# Antibody mutations against a Cytophagales plasmid stabilization protein

Our target is a plasmid stabilization system protein from Cytophagales, possibly a single domain of it.

Target sequence: MAKIKWTNIALDDLRAVYDFVAQDSPKYADRLMDKIVERVDALEEHPQIGRKVPEFDNENIRELIEGNYRIIYRIEPDENIGISRIHHSARILRGL

Starting antibody Fv, numbered sequentially along each chain: VH: QITLKESGPTLVKPTQTLTLTCTFSGFSTKSSSLTISWIRQPPGKALEWLASISFFGAETYNPSLKSRLTVTKDTSKNQVVLTMTNMDPVDTATYYCARLYGGALDYWGQGTLVTVSS VL: DIQMTQSPSSLSTSVGDRVTITCRASQDIDDDLAWYQQKPGKAPKLLIYDADSLESGVASRFSGSGSGTDFTFTISSLQPEDVATYFCQQYEKYPFTFGQGTKLEIK

Computed backbone of the complex, before any changes:
Amino acid sequence: MAKIKWTNIALDDLRAVYDFVAQDSPKYADRLMDKIVERVDALEEHPQIGRKVPEFDNENIRELIEGNYRIIYRIEPDENIGISRIHHSARILRGL
Amino acid sequence: QITLKESGPTLVKPTQTLTLTCTFSGFSTKSSSLTISWIRQPPGKALEWLASISFFGAETYNPSLKSRLTVTKDTSKNQVVLTMTNMDPVDTATYYCARLYGGALDYWGQGTLVTVSS
Amino acid sequence: DIQMTQSPSSLSTSVGDRVTITCRASQDIDDDLAWYQQKPGKAPKLLIYDADSLESGVASRFSGSGSGTDFTFTISSLQPEDVATYFCQQYEKYPFTFGQGTKLEIK
């Protein structure tokens, strides 16, 4: 099974999303975090379940969709998983 | 089995800083969410939520106490630490840590009574 | 802050009786309400979440209802082990706030 590593940038993204949503609904913010983590946990057994990110021509950079958020991850050479970004779908993805 | 336990001093003098540690165990490495909250209960009075911290470092604080509170985590030790400055006798209470899940507090530590007196 | 007003503050009744406790929020909290049981010297125990959902492992004699500002907690048939203080808690908005509790005793 692949090991999952959250990059510092992805953790910062999660924190920003949580803070924004929790201003309106702490309950919904908590539930959104649960769903994002559940989607990420599935990558341990199924690293390639996400689709390739259209912005990058690289089959090792993939995404899962949860609500309005893109979970951008990278399959590393050792086949472990790096969570790179949590990105709002309406924004332009500039970098990893 | 998820467990939480509070540790720290039981007697604190006015103006001192209280530091409490919540040690938790039994959480799966695949845990979908882990947010630890601190709650206190003065003797015979209502529970008061103090602060929470998530696994990704989001901190929330009760605005009435925010200037006095700091919550931090040490993931390597499965610990969350609450620091509360400038303690006063009115802060005498049982202090709990609990897991916040979906907004509700589903697992609680046993609590630790902190008495603030000269 | 959302204030939670709980009534009655205490209640003394008999084994087998139906017990009803109410909780009123100072503003609409949808169904973002939990009920807790606290026995003397013990931590609170979650009984009901989302106003009417029974927490796993909790006896079916406990129930909750309501939405918006008015909420009801019910014990259908009081048992001796139900002697405790009961609290509501809202989690619609920070800071999370609790009712002052209802102390339940047996006559």
């Amino acid at each position: 099974m692949a090991k999952i590593k959250w990059t510092n940038i992805a953790l910062d993204d999660l924190r920003a999303v949580y803070d924004f949503v929790a201003q309106d609904s702490p309950k919904y913010a908590d539930r959104l975090m649960d769903k994002i983590v559940e989607r990420v946990d599935a990558l341990e057994e199924h690293p390639q379940i996400g689709r390739k990110v259209p912005e990058f021509d690289n089959e090792n950079i993939r995404e899962l969709i949860e609500g309005n958020y893109r979970i951008i991850y990278r399959i590393e050479p050792d086949e472990n998983i790096g969570i790179s970004r949590i990105h709002h779908s309406a924004r332009i993805l500039r970098g990893l | 089995q998820i467990t939480l336990k509070e540790s720290g001093p039981t007697l604190v003098k006015p103006t001192q800083t209280l530091t409490l540690t919540c040690t938790f165990s039994g959480f799966s490495t695949k845990s979908s969410s882990l947010t630890i909250s601190w709650i206190r209960q003065p003797p015979g009075k209502a529970l008061e939520w103090l602060a929470s911290i998530s696994f990704f470092g989001a901190e929330t604080y009760n605005p009435s106490l925010k200037s006095r509170l700091t919550v931090t985590k040490d993931t390597s030790k499965n610990q969350v630490v609450l620091t509360m400055t400038n303690m006063d006798p009115v802060d005498t209470a049982t202090y709990y840590c609990a897991r916040l899940y979906g907004g509700a507090l589903d697992y609680w530590g046993q609590g630790t009574l902190v008495t603030v007196s000269s | 802050d959302i204030q939670m007003t709980q009534s009655p503050s205490s209640l003394s009744t008999s084994v087998g009786d139906r017990v009803t406790i109410t909780c009123r929020a100072s503003q609409d909290i949808d169904d973002d309400l939990a009920w807790y049981q606290q026995k003397p010297g013990k931590a609170p125990k979650l009984l009901i979440y989302d106003a009417d959902s029974l927490e796993s492992g909790v006896a079916s004699r406990f129930s909750g209802s309501g939405s918006g500002t008015d909420f009801t907690f019910t014990i259908s048939s009081l048992q001796p082990e139900d002697v405790a203080t009961y609290f509501c808690q809202q989690y619609e908005k920070y800071p999370f706030t609790f009712g002052q509790g209802t102390k339940l005793e047996i006559k």

All the structures and binding effects here are computed predictions, and experiments might tell a different story.

## H:A58S and H:G102L

We begin with a serine for H:Ala58 in CDR-H2 and a leucine for H:Gly102 in CDR-H3. H: and L: mark the heavy and light chains, and unprefixed residues belong to the target. The starting antibody cannot be placed reliably, so we cannot say what the old residues touch.

The modelled interface improves, and this mutant becomes our baseline, the design we build on. H:Ser58 lies against Tyr18 and hydrogen-bonds to Asp19, while H:Leu102 rests on Asp30 and Arg31. A new hydroxyl and added nonpolar surface could each help settle the antibody, and we cannot divide the credit.

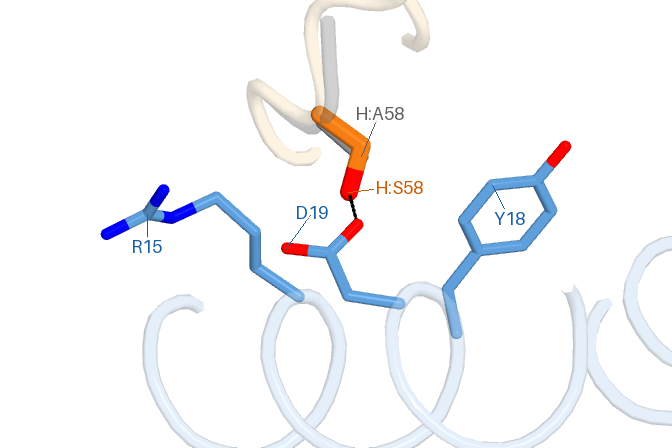
H:A58S beside Arg15, Tyr18 and Asp19, with the old side chain gray, the new one orange and target residues blue. Throughout, dashed lines are the polar contacts of just the one model drawn; the text goes by what most predictions agree on, which may be fewer bonds.

## H:T60N and L:E92K

H:Thr60, which only grazes Tyr18, becomes asparagine. In CDR-L3, L:Glu92, at the fringe of Asp24, Ser25 and Pro26, becomes lysine.

The pair is predicted to improve binding, so we keep both. The new side chains remain peripheral. Elsewhere, H:Phe55 reaches Leu14 and the H:Leu102 backbone hydrogen-bonds to Asp30, while L:Lys93 loses its bond to the Asp24 backbone. Removing a negative charge near Asp24 may relieve repulsion, though either mutation could be responsible.

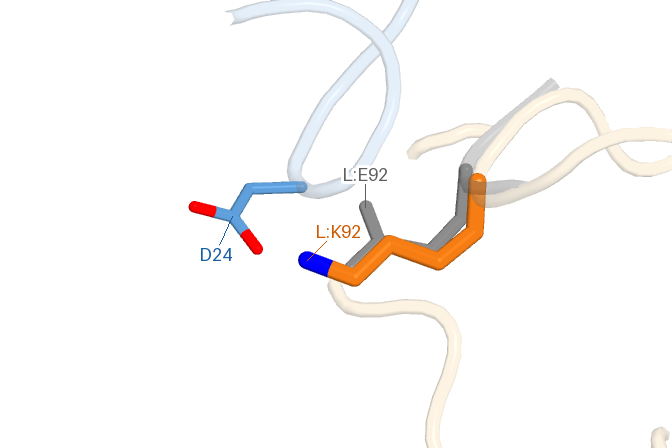
L:E92K next to Asp24.

## H:S32D and L:K92R

In CDR-H1, H:Ser32 sits against Val37, and we make it aspartate. L:Lys92, still skimming Asp24 through Pro26, becomes arginine.

Predicted binding is essentially unchanged, and the baseline stays. L:Arg92 hydrogen-bonds to the Asp24 backbone, but H:Asp32 finds no lasting contact. A carboxylate is a poor partner for valine, so a small loss may cancel a small gain.

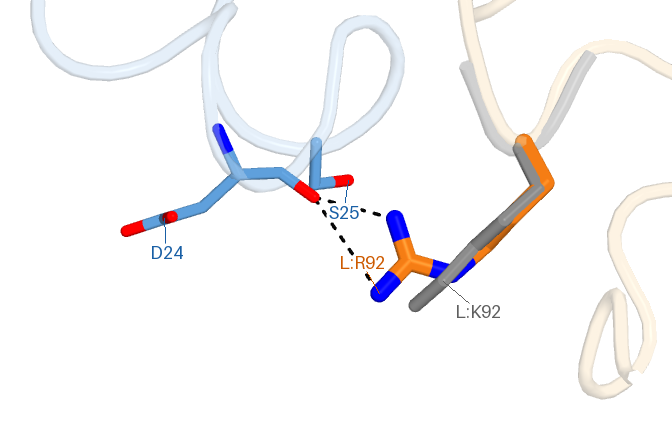
L:K92R with Asp24 and Ser25.

## H:L102Q and L:D32Y

Glutamine replaces H:Leu102, which lies on Asp30 and Arg31. In CDR-L1, tyrosine replaces L:Asp32, which presses against Lys27 and forms a salt bridge with it.

The modelled interface deteriorates, and we keep neither. H:Gln102 retains the leucine's contacts and adds a hydrogen bond to Asp34, but H:Tyr101 loses its own bond there. L:Tyr32 touches Lys27 without a salt bridge, and the bridge from L:Asp31 goes too. The cost might lie in lost charge pairing, the tyrosine's bulk or the glutamine's polarity.

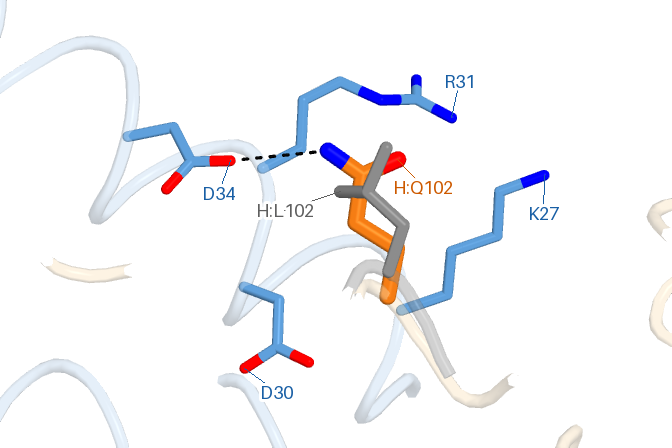
H:L102Q among Lys27, Asp30, Arg31 and Asp34.

## H:Y101K and L:Y94F

Now take two tyrosines. H:Tyr101, which leans on Asp34 and hydrogen-bonds to it, becomes lysine. L:Tyr94, which hydrogen-bonds to Tyr18 and covers Pro26, becomes phenylalanine.

The modelled interface holds about level, so the baseline stands. H:Lys101 makes no persistent contact, L:Phe94 keeps only Pro26, and H:Phe55 leaves Leu14. Apparently those hydrogen bonds are dispensable, unless a positive charge near Asp30 and Asp34 compensates.

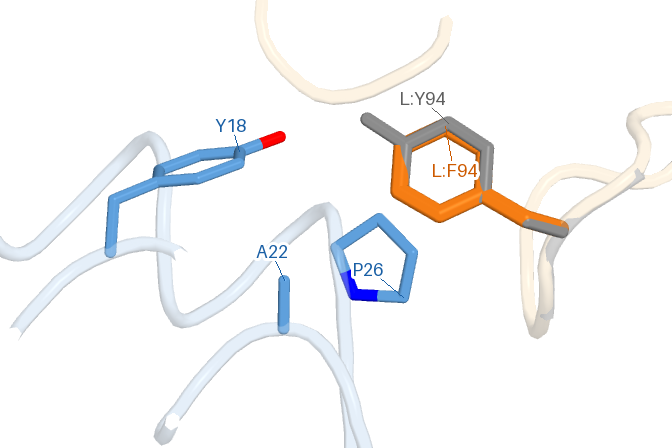
L:Y94F with Tyr18, Ala22 and Pro26.

## H:G57H and H:N60V

Both mutations fall in CDR-H2: histidine for H:Gly57, which brushes Arg15, and valine for H:Asn60, which brushes Tyr18.

Together they are predicted to impair binding, and we drop them. The H:His57 backbone gains a hydrogen bond to Arg15, but H:Phe55 comes away from Leu14 and Val37, and H:Leu102 loses its backbone bond to Asp30. Perhaps glycine permits a loop shape that histidine disturbs, although the valine may contribute.

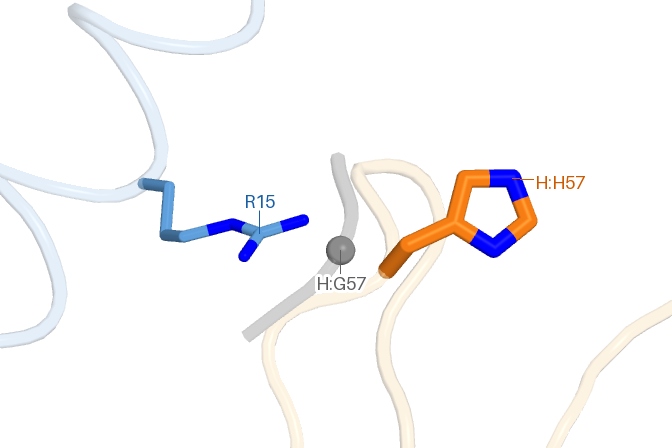
H:G57H beside Arg15.

## H:S58E and L:Y91V

H:Ser58, the partner of Tyr18 and Asp19, becomes glutamate. L:Tyr91, which lies along Lys27, becomes valine.

The modelled interface deteriorates sharply, and we return to the baseline. This mutant has no dependable placement, so there are no new contacts to read. Plausibly, glutamate repels Asp19, while valine is too short to support Lys27 as the ring does.

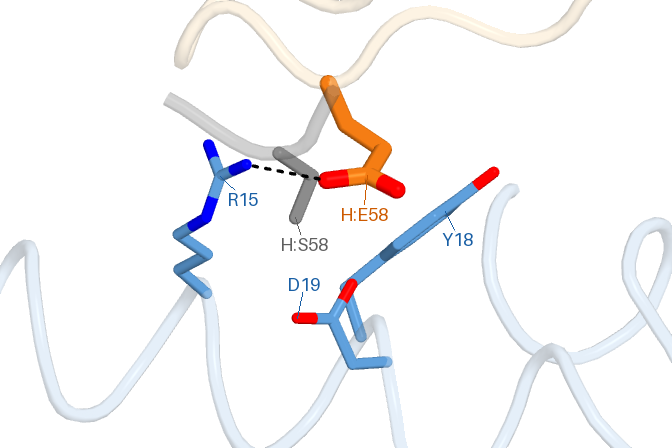
H:S58E with Arg15, Tyr18 and Asp19.

## H:Y101W and L:K93F

Here tryptophan replaces H:Tyr101 at Asp34, and phenylalanine replaces L:Lys93, which scarcely reaches Pro26.

The prediction is severely impaired binding, and both are set aside. H:Trp101 has no stable hold on the target, and L:Phe93 merely skirts Gln23 and Asp24. Since the H:Lys101 mutant loses Asp34 without an overall penalty, the likelier trouble is tryptophan's bulk or the replacement of L:Lys93.

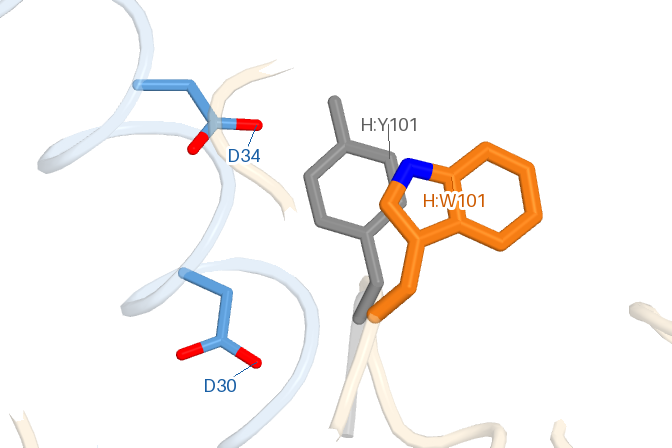
H:Y101W near Asp30 and Asp34.

## L:D50K and L:K93Y

In CDR-L2, L:Asp50 forms a salt bridge with Lys27, and we change it to lysine. L:Lys93, at the edge of Pro26, becomes tyrosine.

The modelled interface deteriorates greatly, so the baseline remains. The antibody can no longer be positioned with confidence. A positive charge facing Lys27 is an obvious suspect, but notice that this mutant shares an aromatic replacement of L:Lys93 with the previous one.

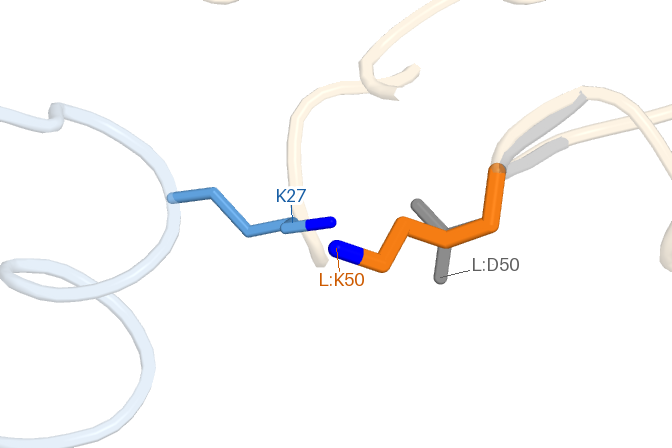
L:D50K beside Lys27, with the mutant laid onto the baseline's pose.

## H:T35I

H:Thr35, in CDR-H1, has no consistent contact with the target. We replace it with isoleucine.

This mutation is predicted to improve binding, and it joins the baseline. H:Ile35 now meets Tyr18. Isoleucine keeps threonine's branched shape but is longer and nonpolar, which probably suits the aromatic ring. With nothing else mutated, the credit is clear.

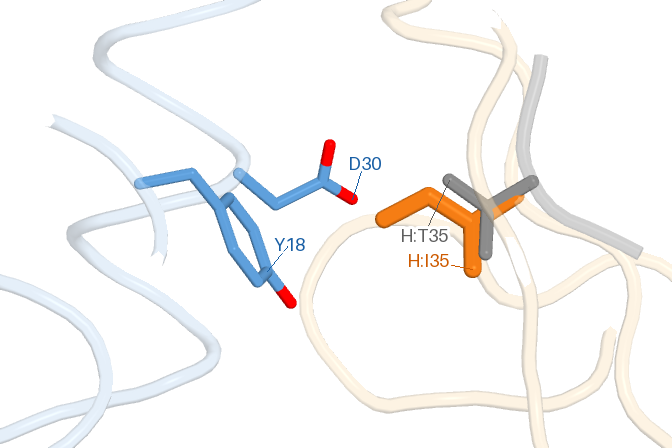
H:T35I with Tyr18 and Asp30.

## H:S54V and L:Y94F

H:Ser54, in CDR-H2, has no regular target partner and becomes valine. L:Tyr94, on Tyr18 and Pro26, again becomes phenylalanine.

The modelled interface deteriorates, and neither goes forward. H:Val54 touches Tyr18 and H:Ile35 gains Asp30, but L:Phe94 lacks the bond to Tyr18, H:Phe55 leaves Val37, and H:Tyr101 no longer packs against Asp34. Because L:Y94F is tolerated in the earlier pairing, suspicion leans toward the valine, which may displace its neighbours.

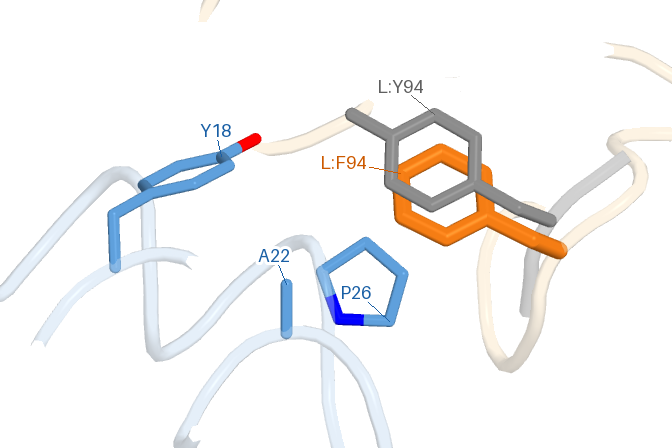
L:Y94F beside Tyr18, Ala22 and Pro26.

## H:S54V and H:G103S

The same valine for the unengaged H:Ser54 now comes with serine for H:Gly103, a CDR-H3 residue just within reach of Asp30.

This combination is predicted to impair binding badly, and we discard it. The H:Ser103 backbone bonds to Asp30, H:Val54 meets Tyr18, and H:Ile35 again gains Asp30. However, H:Phe55 loses Val37, and H:Phe56 loses Arg15 and Tyr18. The valine may be crowding out a more useful ring, and losing glycine could add strain.

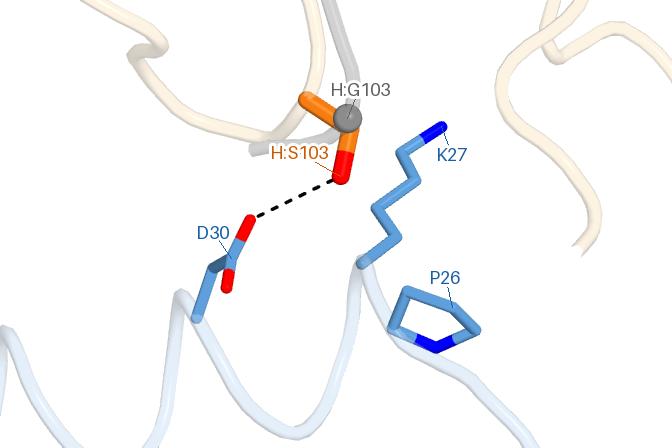
H:G103S with Pro26, Lys27 and Asp30.

## H:S33T and H:S54V

In CDR-H1, H:Ser33 hydrogen-bonds to Asp30 and touches Met33. It becomes threonine, while H:Ser54, without a steady partner, becomes valine.

The modelled interface deteriorates steeply, leaving the baseline in place. H:Thr33 keeps Met33 but drops the hydrogen bond, and H:Val54 sits on Tyr18. H:Phe55 again loses Val37, and H:Phe56 gives up Arg15 and Tyr18, though it gains Leu11 and H:Ile35 gains Asp30. Every mutant carrying H:Val54 fares worse, which suggests that this position needs to stay small or polar.

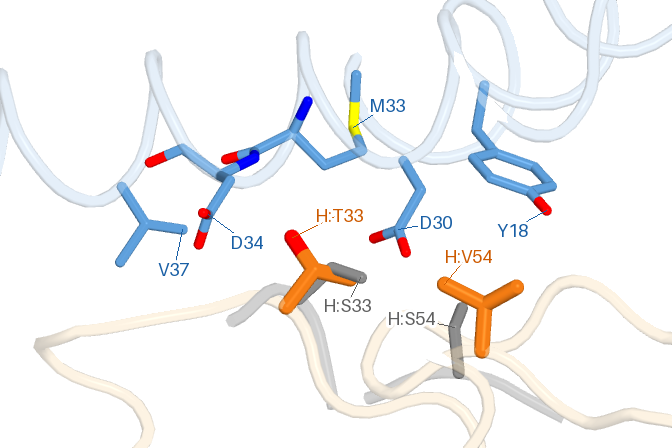
H:S33T and H:S54V with Tyr18, Asp30, Met33, Asp34 and Val37.

## H:S32L and H:S33T

H:Ser32, whose backbone hydrogen-bonds to Asp34 in the current baseline, becomes leucine. H:Ser33, on Asp30 and Met33, becomes threonine.

The modelled interface improves, and we adopt both. H:Leu32 nestles against Trp6, Leu11 and Leu14. H:Thr33 contacts Met33 and Val37 and hydrogen-bonds to Asp34, while H:Phe55 releases Val37. Covering that hydrophobic patch is the likely gain, though the leucine is never tested alone. Threonine's presence here also points back to the valine as the previous mutant's problem.

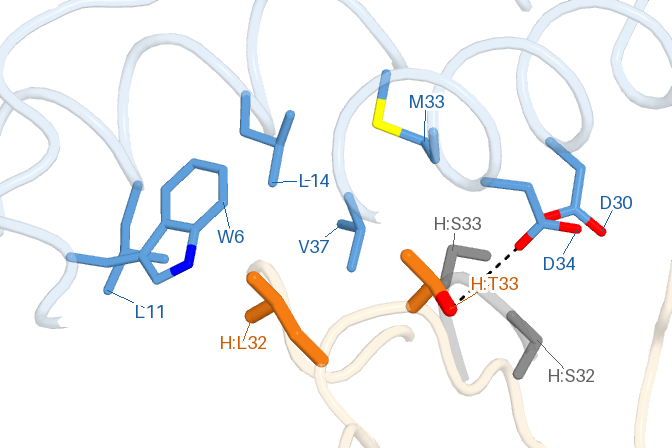
H:S32L and H:S33T with Trp6, Leu11, Leu14, Asp30, Met33, Asp34 and Val37.

## L:D32I

Isoleucine replaces L:Asp32, which lies against Lys27 and pairs with its charge.

Predicted binding hardly moves, and the baseline keeps its aspartate. L:Ile32 only glances off Lys27, and the L:Asp31 salt bridge disappears as well. These bridges may be worth little, as is common for charges exposed to water. Their loss alone therefore seems unlikely to explain the result for H:L102Q with L:D32Y.

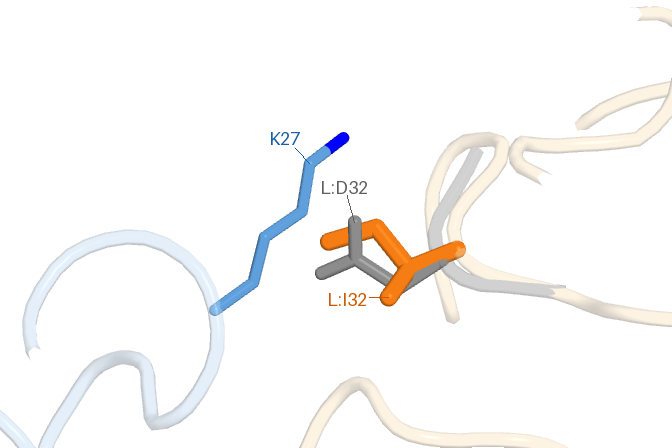
L:D32I beside Lys27.

## The design with H:S32L, H:S33T, H:T35I, H:A58S, H:T60N, H:G102L and L:E92K

The best design is the baseline reached with H:S32L and H:S33T. Its modelled interface is confidently placed and greatly improved over the start.

Final sequence: VH: QITLKESGPTLVKPTQTLTLTCTFSGFSTKSLTLIISWIRQPPGKALEWLASISFFGSENYNPSLKSRLTVTKDTSKNQVVLTMTNMDPVDTATYYCARLYLGALDYWGQGTLVTVSS VL: DIQMTQSPSSLSTSVGDRVTITCRASQDIDDDLAWYQQKPGKAPKLLIYDADSLESGVASRFSGSGSGTDFTFTISSLQPEDVATYFCQQYKKYPFTFGQGTKLEIK

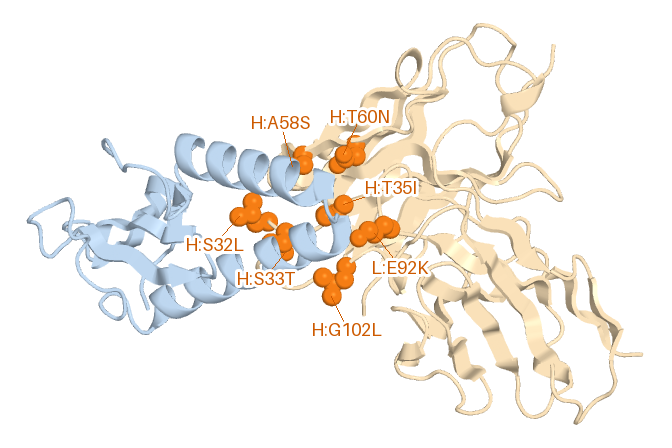
The whole final complex, with the target pale blue, the binder pale orange and side chains that differ from the start as orange spheres.

So what does this target want? The predictions favor nonpolar side chains against its helices: H:Leu32 on Trp6, Leu11 and Leu14, H:Ile35 on Tyr18, H:Phe56 across Leu14, Arg15, Tyr18 and Met33, and H:Leu102 along Asp30 and Arg31. Small hydroxyl residues suit the neighbouring acids, with H:Ser58 at Asp19 and H:Thr33 at Asp34.

On the light chain, the favored design surrounds Lys27 with L:Tyr91 and the acids L:Asp31, L:Asp32 and L:Asp50, and covers Pro26 with the rings of L:Tyr94 and L:Phe96. There is some latitude: L:Asp32 can be isoleucine, and H:Y101K with L:Y94F makes little difference.

The predictions most consistently disfavor valine in place of H:Ser54. They also caution against an acid facing Asp19, a base facing Lys27, aromatics replacing L:Lys93, a smaller residue for L:Tyr91, tryptophan for H:Tyr101, and side chains added at H:Gly57 or H:Gly103, although all these warnings come from paired mutations. Above all, they favor new packing that leaves H:Phe56 and the other established contacts largely in place.